Student: What is the target, and where does the antibody sit on it?

Tutor: It is a bacterial transposase, possibly just one domain. The antibody's variable domains, VH and VL, cover a mostly helical patch and nearby loops.

Student: The target sequence is MKKDHLTLTENDRTTLEGLLAKGTLAVKTFKRATALLELDRGKTLRAVAETLDVTYTTVAAWRNGYRTKGLDCLYDAPRSGRPIVIDGAQRAKVTALACSDAPEGHDRWTLRLLAEKVVEAGFCETISHTMVGTILKKTS

The starting design is VH: QVQLKESGPGILQPSQTLSLTCSFSGFSLSTSHVLVSWIRQPSGKGLEWLAHIFSPRHIGYNPSLKSRLKISKDTSNNQVFLKITSVDTADTATYYCVQGFFGYWGQGTSVTVSS VL: DIVLTQSPGSLAVSLGQRATISCRASESVYGYRRNWLHWYQQKPGQPPKLLIYRASNRASGIPDRFSGSGSRTDFTLTINPVEADDVATYYCQQIGRSPDTFGAGTKLEIK

A model of the two together, with the target as the first chain:
Amino acid sequence: MKKDHLTLTENDRTTLEGLLAKGTLAVKTFKRATALLELDRGKTLRAVAETLDVTYTTVAAWRNGYRTKGLDCLYDAPRSGRPIVIDGAQRAKVTALACSDAPEGHDRWTLRLLAEKVVEAGFCETISHTMVGTILKKTS
Amino acid sequence: QVQLKESGPGILQPSQTLSLTCSFSGFSLSTSHVLVSWIRQPSGKGLEWLAHIFSPRHIGYNPSLKSRLKISKDTSNNQVFLKITSVDTADTATYYCVQGFFGYWGQGTSVTVSS
Amino acid sequence: DIVLTQSPGSLAVSLGQRATISCRASESVYGYRRNWLHWYQQKPGQPPKLLIYRASNRASGIPDRFSGSGSRTDFTLTINPVEADDVATYYCQQIGRSPDTFGAGTKLEIK
């Protein structure tokens, strides 16, 4: 598994910095661009979420969006009405994580903590704690 | 290597619509994302920014010309377009497309609006 | 709109000497850790050629005798030593705020 930070291409870093400097971005786009740059600088998902007053899961989704579609992620609409498909390789990764030790500072895994860490690790673009529970019921 | 090439009508008459195309090679607009700008230069004169596009939701126009300008892009054909309506002789210039933040320019296309 | 004032409008310099061209912005062009100002060389019949990007970075293939300096509102292009091939018009451009704007240009000639 790779680190949870993001590395932008030089082209994309320059582009994001230029767009932000121009000062013409809508608030949502401004937050996404800022989040990508802060992650590129080594900030954690949690630190960025706190700074931008958004959820940890939102920042992780923006990072995963960049990894999938590059800077198109700045302007994509929120997904709605489409079912989430978690394939067998993704289910295996979720299950393997659930079998590992809980993160530092936690006594045990919870479904919400697992869902958070699955997205942080990039195993899934997004996943609900309900879906994590479904996956673990089927495999245990 | 990124290359930009402009094309246009060469000559047109007043009141017509000027349509310009910027074609990219060595670079794909569908997989890479850049700010594309249009800039013009009348013969022997300075440079004037006209418009830019990053996405359909991120477009900018020169305020003095905004009512006459329309910029768009077609990522599947690797092209960016500029239209200028109701042209007159003041629109006679060389027109350039530019990869904005990086300063890569096309060779330019000459446009003359004959009186 | 940010107005870029170049000085001088024209400049005659002896071969081997230093040429200095100034670009002053009416407002800061600094944003997100960068000065968003480019320098271009333009010869007749050619498009502008990028010399310096973001105030001080030489573009690929540009010789060391071209350098850029300055920050926020005050910028300088230095050509040292001046060679015959440097006869051209030089423009500064800011892209840090919409609309993008250009200086009026400085013509460089050899004495």

How should I read the results?

Tutor: Numbering runs sequentially along each chain, without an antibody scheme. Binder residues carry VH or VL; the rest are the target's. All structures and binding effects here are a model's estimates, not measurements.

Student: What does VL Y32F do?

Tutor: It is predicted to diminish binding sharply. In CDR-L1, the tyrosine lies against E17, L20 and A21; with phenylalanine, the model cannot place the antibody reliably. The missing hydroxyl may matter, though the starting contacts don't show why.

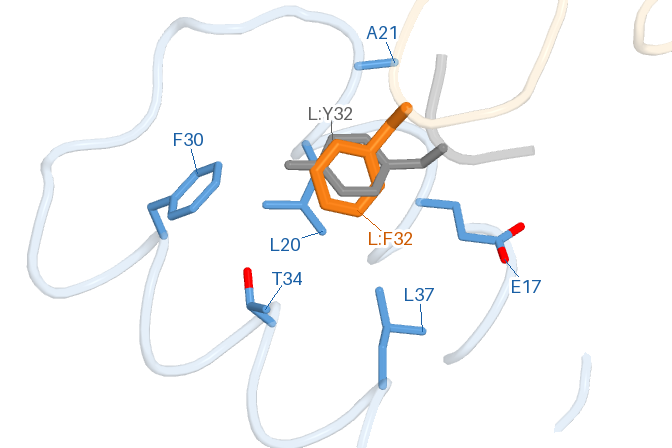
VL Y32F near E17, L20 and A21, with the old side chain gray, the new one orange and target residues blue. The close-ups each come from a single predicted structure, whose polar contacts are dashed; only those that persist from model to model count as bonds in the text.

Student: And VH F101V with VL S98Y?

Tutor: That candidate is far less likely to bind, by the model. VH F101, in CDR-H3, covers T15, G18, L19 and K22, while VL S98 only grazes K22 and T24. No dependable pose remains, and either the lost ring or the added bulk could be responsible.

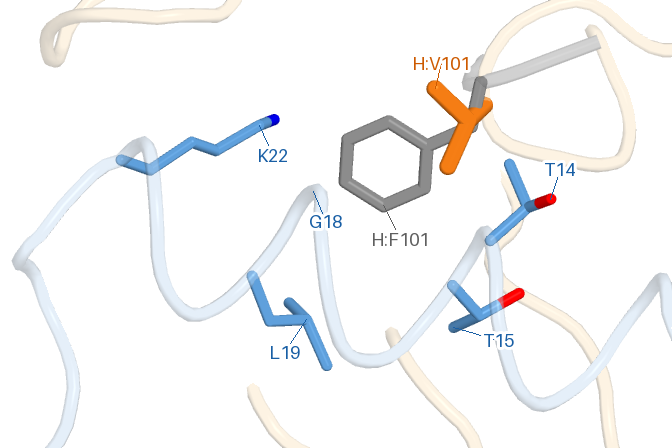
VH F101V with T14, T15, G18, L19 and K22.

Student: What about VL G31V with VL S98T?

Tutor: The predicted effect is strongly negative. Valine presses against A21, which glycine only brushed, and threonine still skims K22. Meanwhile VH H58 loses its hydrogen bond to Y75 and VL W36 leaves T14, suggesting that the fit shifts.

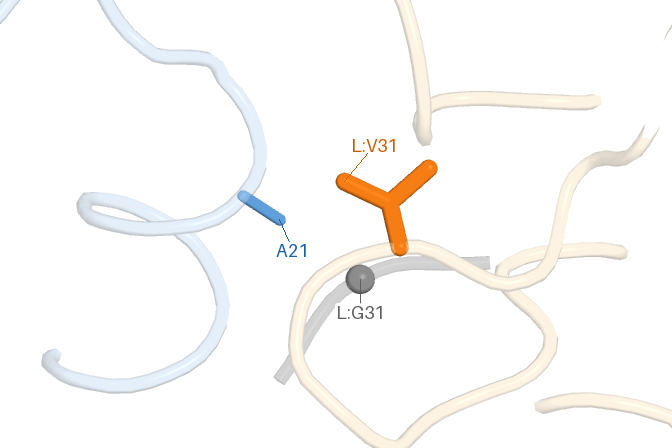
VL G31V beside A21.

Student: How does VH V34F with VL G96I fare?

Tutor: It underperforms badly in silico. VH position 34 loses its faint touch on N11, while isoleucine in CDR-L3 leans on A21, which glycine hardly reached. Crowding is possible, but the two mutations cannot be separated.

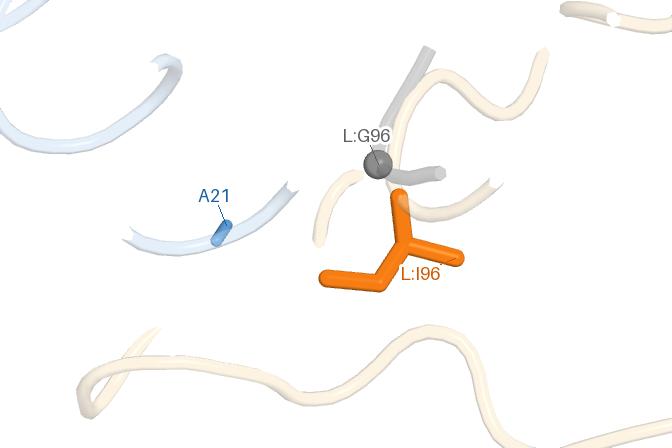
VL G96I beside A21.

Student: What happens with VH G100D and VL I95V?

Tutor: Together they are predicted to boost binding, and this becomes the working design. Where glycine made no lasting contact, aspartate forms a salt bridge with K22, and valine keeps isoleucine's backbone hydrogen bond to that lysine. VH L35 also meets K22, and VL R34 pairs with E10. Charge pairing plausibly helps, though neither mutation is tested alone.

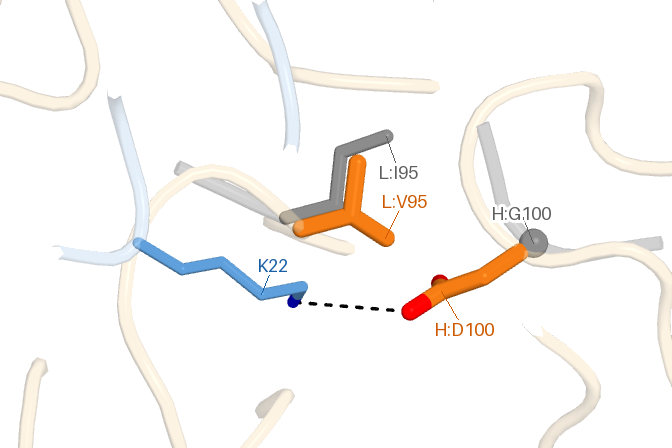
VL I95V and VH G100D around K22.

Student: Next, VL R34S with VL G96A?

Tutor: Expect a weaker binder than the working design. Serine gives up arginine's salt bridges to E10 and E17 and its hydrogen bond to T14. Alanine loses glycine's backbone hydrogen bond with K22, and the VH D100 bridge goes too. New VL Y32 contacts with L37 and R41 apparently don't compensate.

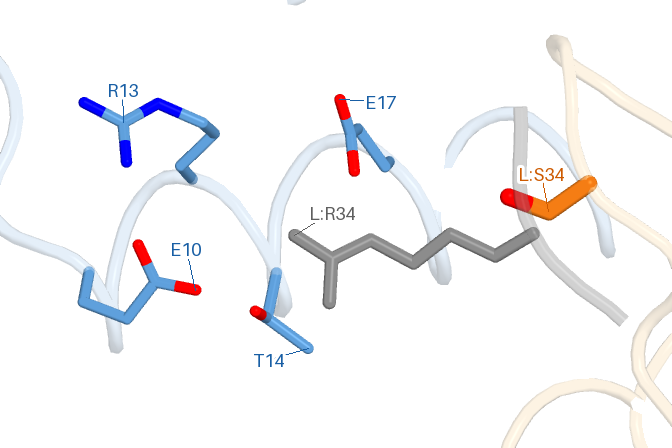
VL R34S with E10, R13, T14 and E17.

Student: And VH F101S alone?

Tutor: The predicted effect is large and negative. The ring's contacts from T15 to K22 give way to an uncertain pose. A small polar side chain probably cannot cover the flat patch that G18 leaves on the helix.

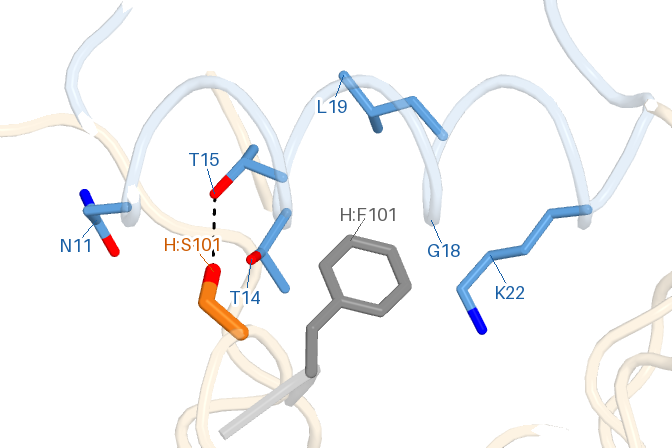
VH F101S with N11, T14, T15, G18, L19 and K22.

Student: What of VH R57E with VH F102H?

Tutor: Predicted binding is essentially unchanged, so the working design stays. Glutamate rests against Y75 as arginine did. Histidine keeps phenylalanine's contacts with N11 and T14 and adds hydrogen bonds to N11. Elsewhere, VL Y32 leaves A21 and the E10 bridge disappears, so gains and losses may cancel.

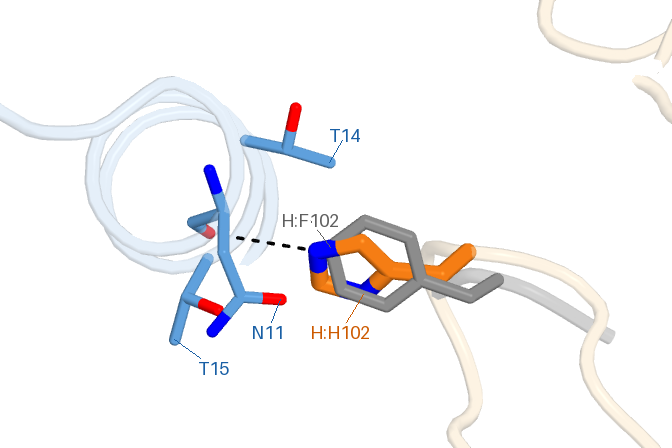
VH F102H with N11, T14 and T15.

Student: What does VL G96L do by itself?

Tutor: By the model, it makes binding much less likely. Leucine adds contact with A21 and retains a backbone hydrogen bond to K22, but the salt bridges from VH D100 to K22 and VL R34 to E10 vanish. Bulk here seems to disturb the surrounding fit.

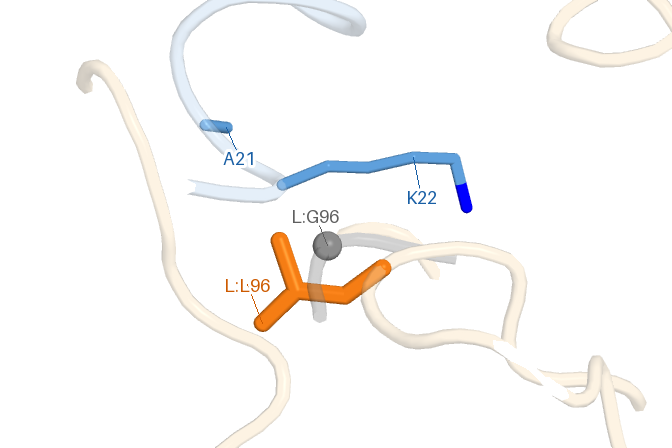
VL G96L with A21 and K22.

Student: And VH L35I with VL Y32E?

Tutor: This candidate underperforms in silico. Isoleucine touches L19 instead of K22, and VH H52 also loses K22. Glutamate keeps tyrosine's contacts with E17 and L20 but misses A21. An acid beside E17 may be unfavorable, though either mutation could contribute.

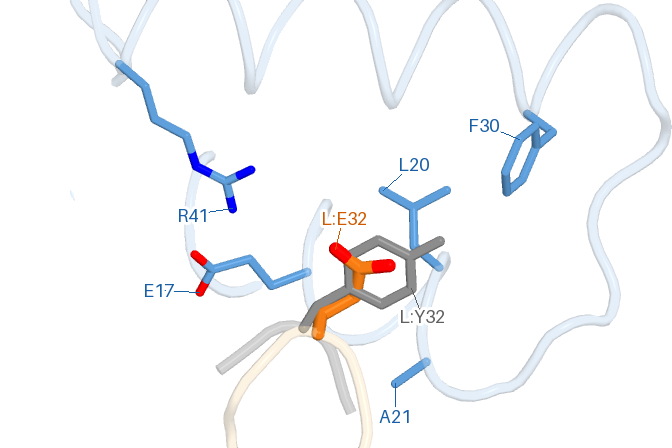
VL Y32E with E17, L20, A21, F30 and R41.

Student: How about VH F101H?

Tutor: It is expected to be a much weaker binder. Histidine reaches T14 and T15 but abandons G18, L19 and K22, and VH L35 and VH D100 lose K22 as well. A smaller, more polar ring apparently cannot replace phenylalanine.

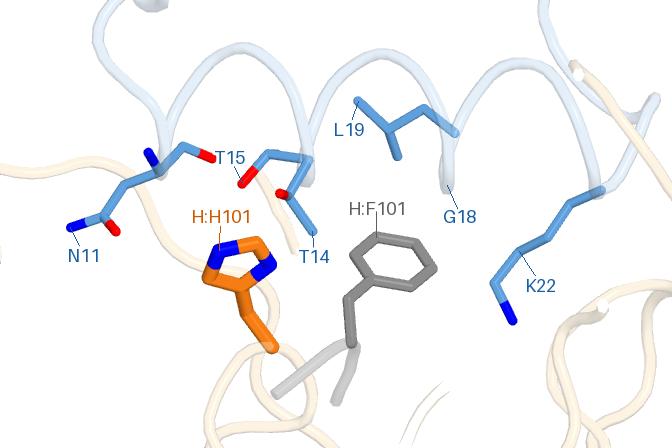
VH F101H with N11, T14, T15, G18, L19 and K22.

Student: What about VL R54F?

Tutor: It outperforms in silico and is carried forward as the working design. In CDR-L2, arginine scarcely reached T14, whereas phenylalanine settles against it, perhaps favoring threonine's methyl group. VH H33 gains a hydrogen bond to the K69 backbone, although VL R34 releases E10.

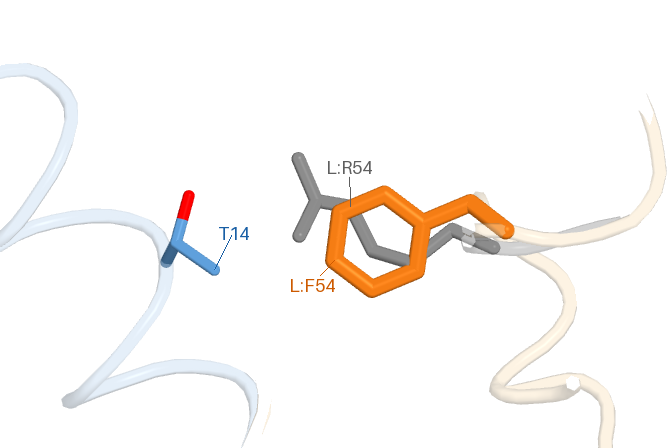
VL R54F beside T14.

Student: And VL R34Y with VL G96R?

Tutor: The pair is predicted to diminish binding. Tyrosine trades the E17 salt bridge for a glancing touch. The new arginine keeps the backbone bond with K22 and adds one to A21's backbone, but VL R33 now sits near the similarly charged R13, and VH H33 loses K69. The poorer charge matching may outweigh the gains.

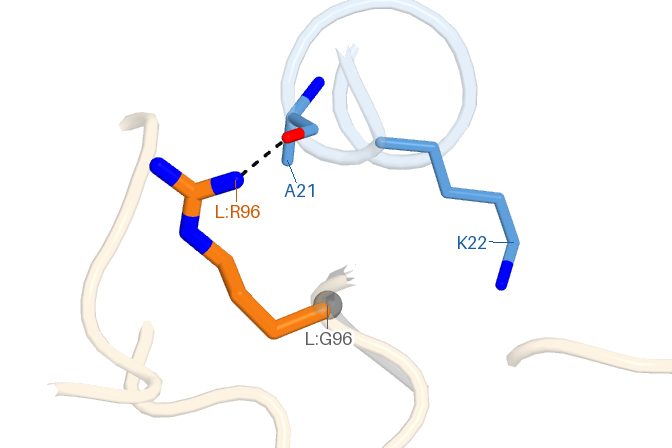
VL G96R with A21 and K22.

Student: What does VH F101A do?

Tutor: It falls far short in silico, a strongly negative predicted effect. Alanine only brushes T14, leaving the ring's patch from T15 to K22 uncovered. VL F54 loses T14 and VH H33 loses K69, suggesting that the ring steadies the wider interface.

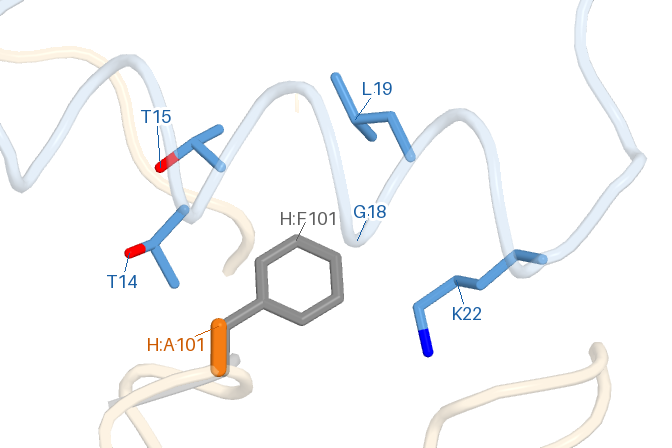
VH F101A with T14, T15, G18, L19 and K22.

Student: Which design is best overall?

Tutor: The one carrying VH G100D, VL I95V and VL R54F. It has a confidently modelled interface and is expected to be a much stronger binder than the start.

Its sequence is VH: QVQLKESGPGILQPSQTLSLTCSFSGFSLSTSHVLVSWIRQPSGKGLEWLAHIFSPRHIGYNPSLKSRLKISKDTSNNQVFLKITSVDTADTATYYCVQDFFGYWGQGTSVTVSS VL: DIVLTQSPGSLAVSLGQRATISCRASESVYGYRRNWLHWYQQKPGQPPKLLIYFASNRASGIPDRFSGSGSRTDFTLTINPVEADDVATYYCQQVGRSPDTFGAGTKLEIK

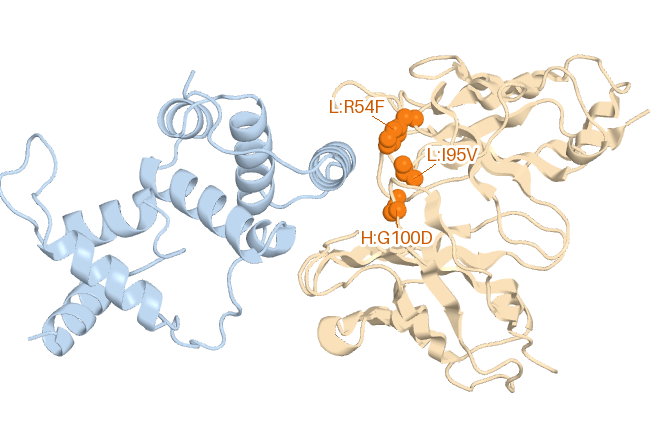
The whole final complex, with the target pale blue, the binder pale orange and side chains that differ from the start as orange spheres.

Student: So what does this target want from a binder?

Tutor: The predictions favor hydrophobic rings against its helix: VH F101 over T15, G18, L19 and K22, and VL F54 on T14. VL Y32 and VL W36 cover E17 and A21, while VH F54 meets L19, L71, L74 and Y75. These last two binder residues are never varied.

They also favor complementary charges, with VL R34 facing E17 and VL D100 facing K22. VH D100 belongs to a favorable pair of mutations, though its bridge is not a steady contact in the final model. VH positions 57 and 102 seem more tolerant, at least when changed together.

They argue against shrinking VH F101 or making it polar, removing the VL Y32 hydroxyl, and adding bulk at VL G96. Less certainly, since those mutations come in pairs, they discourage replacing VL R34 or enlarging VL G31.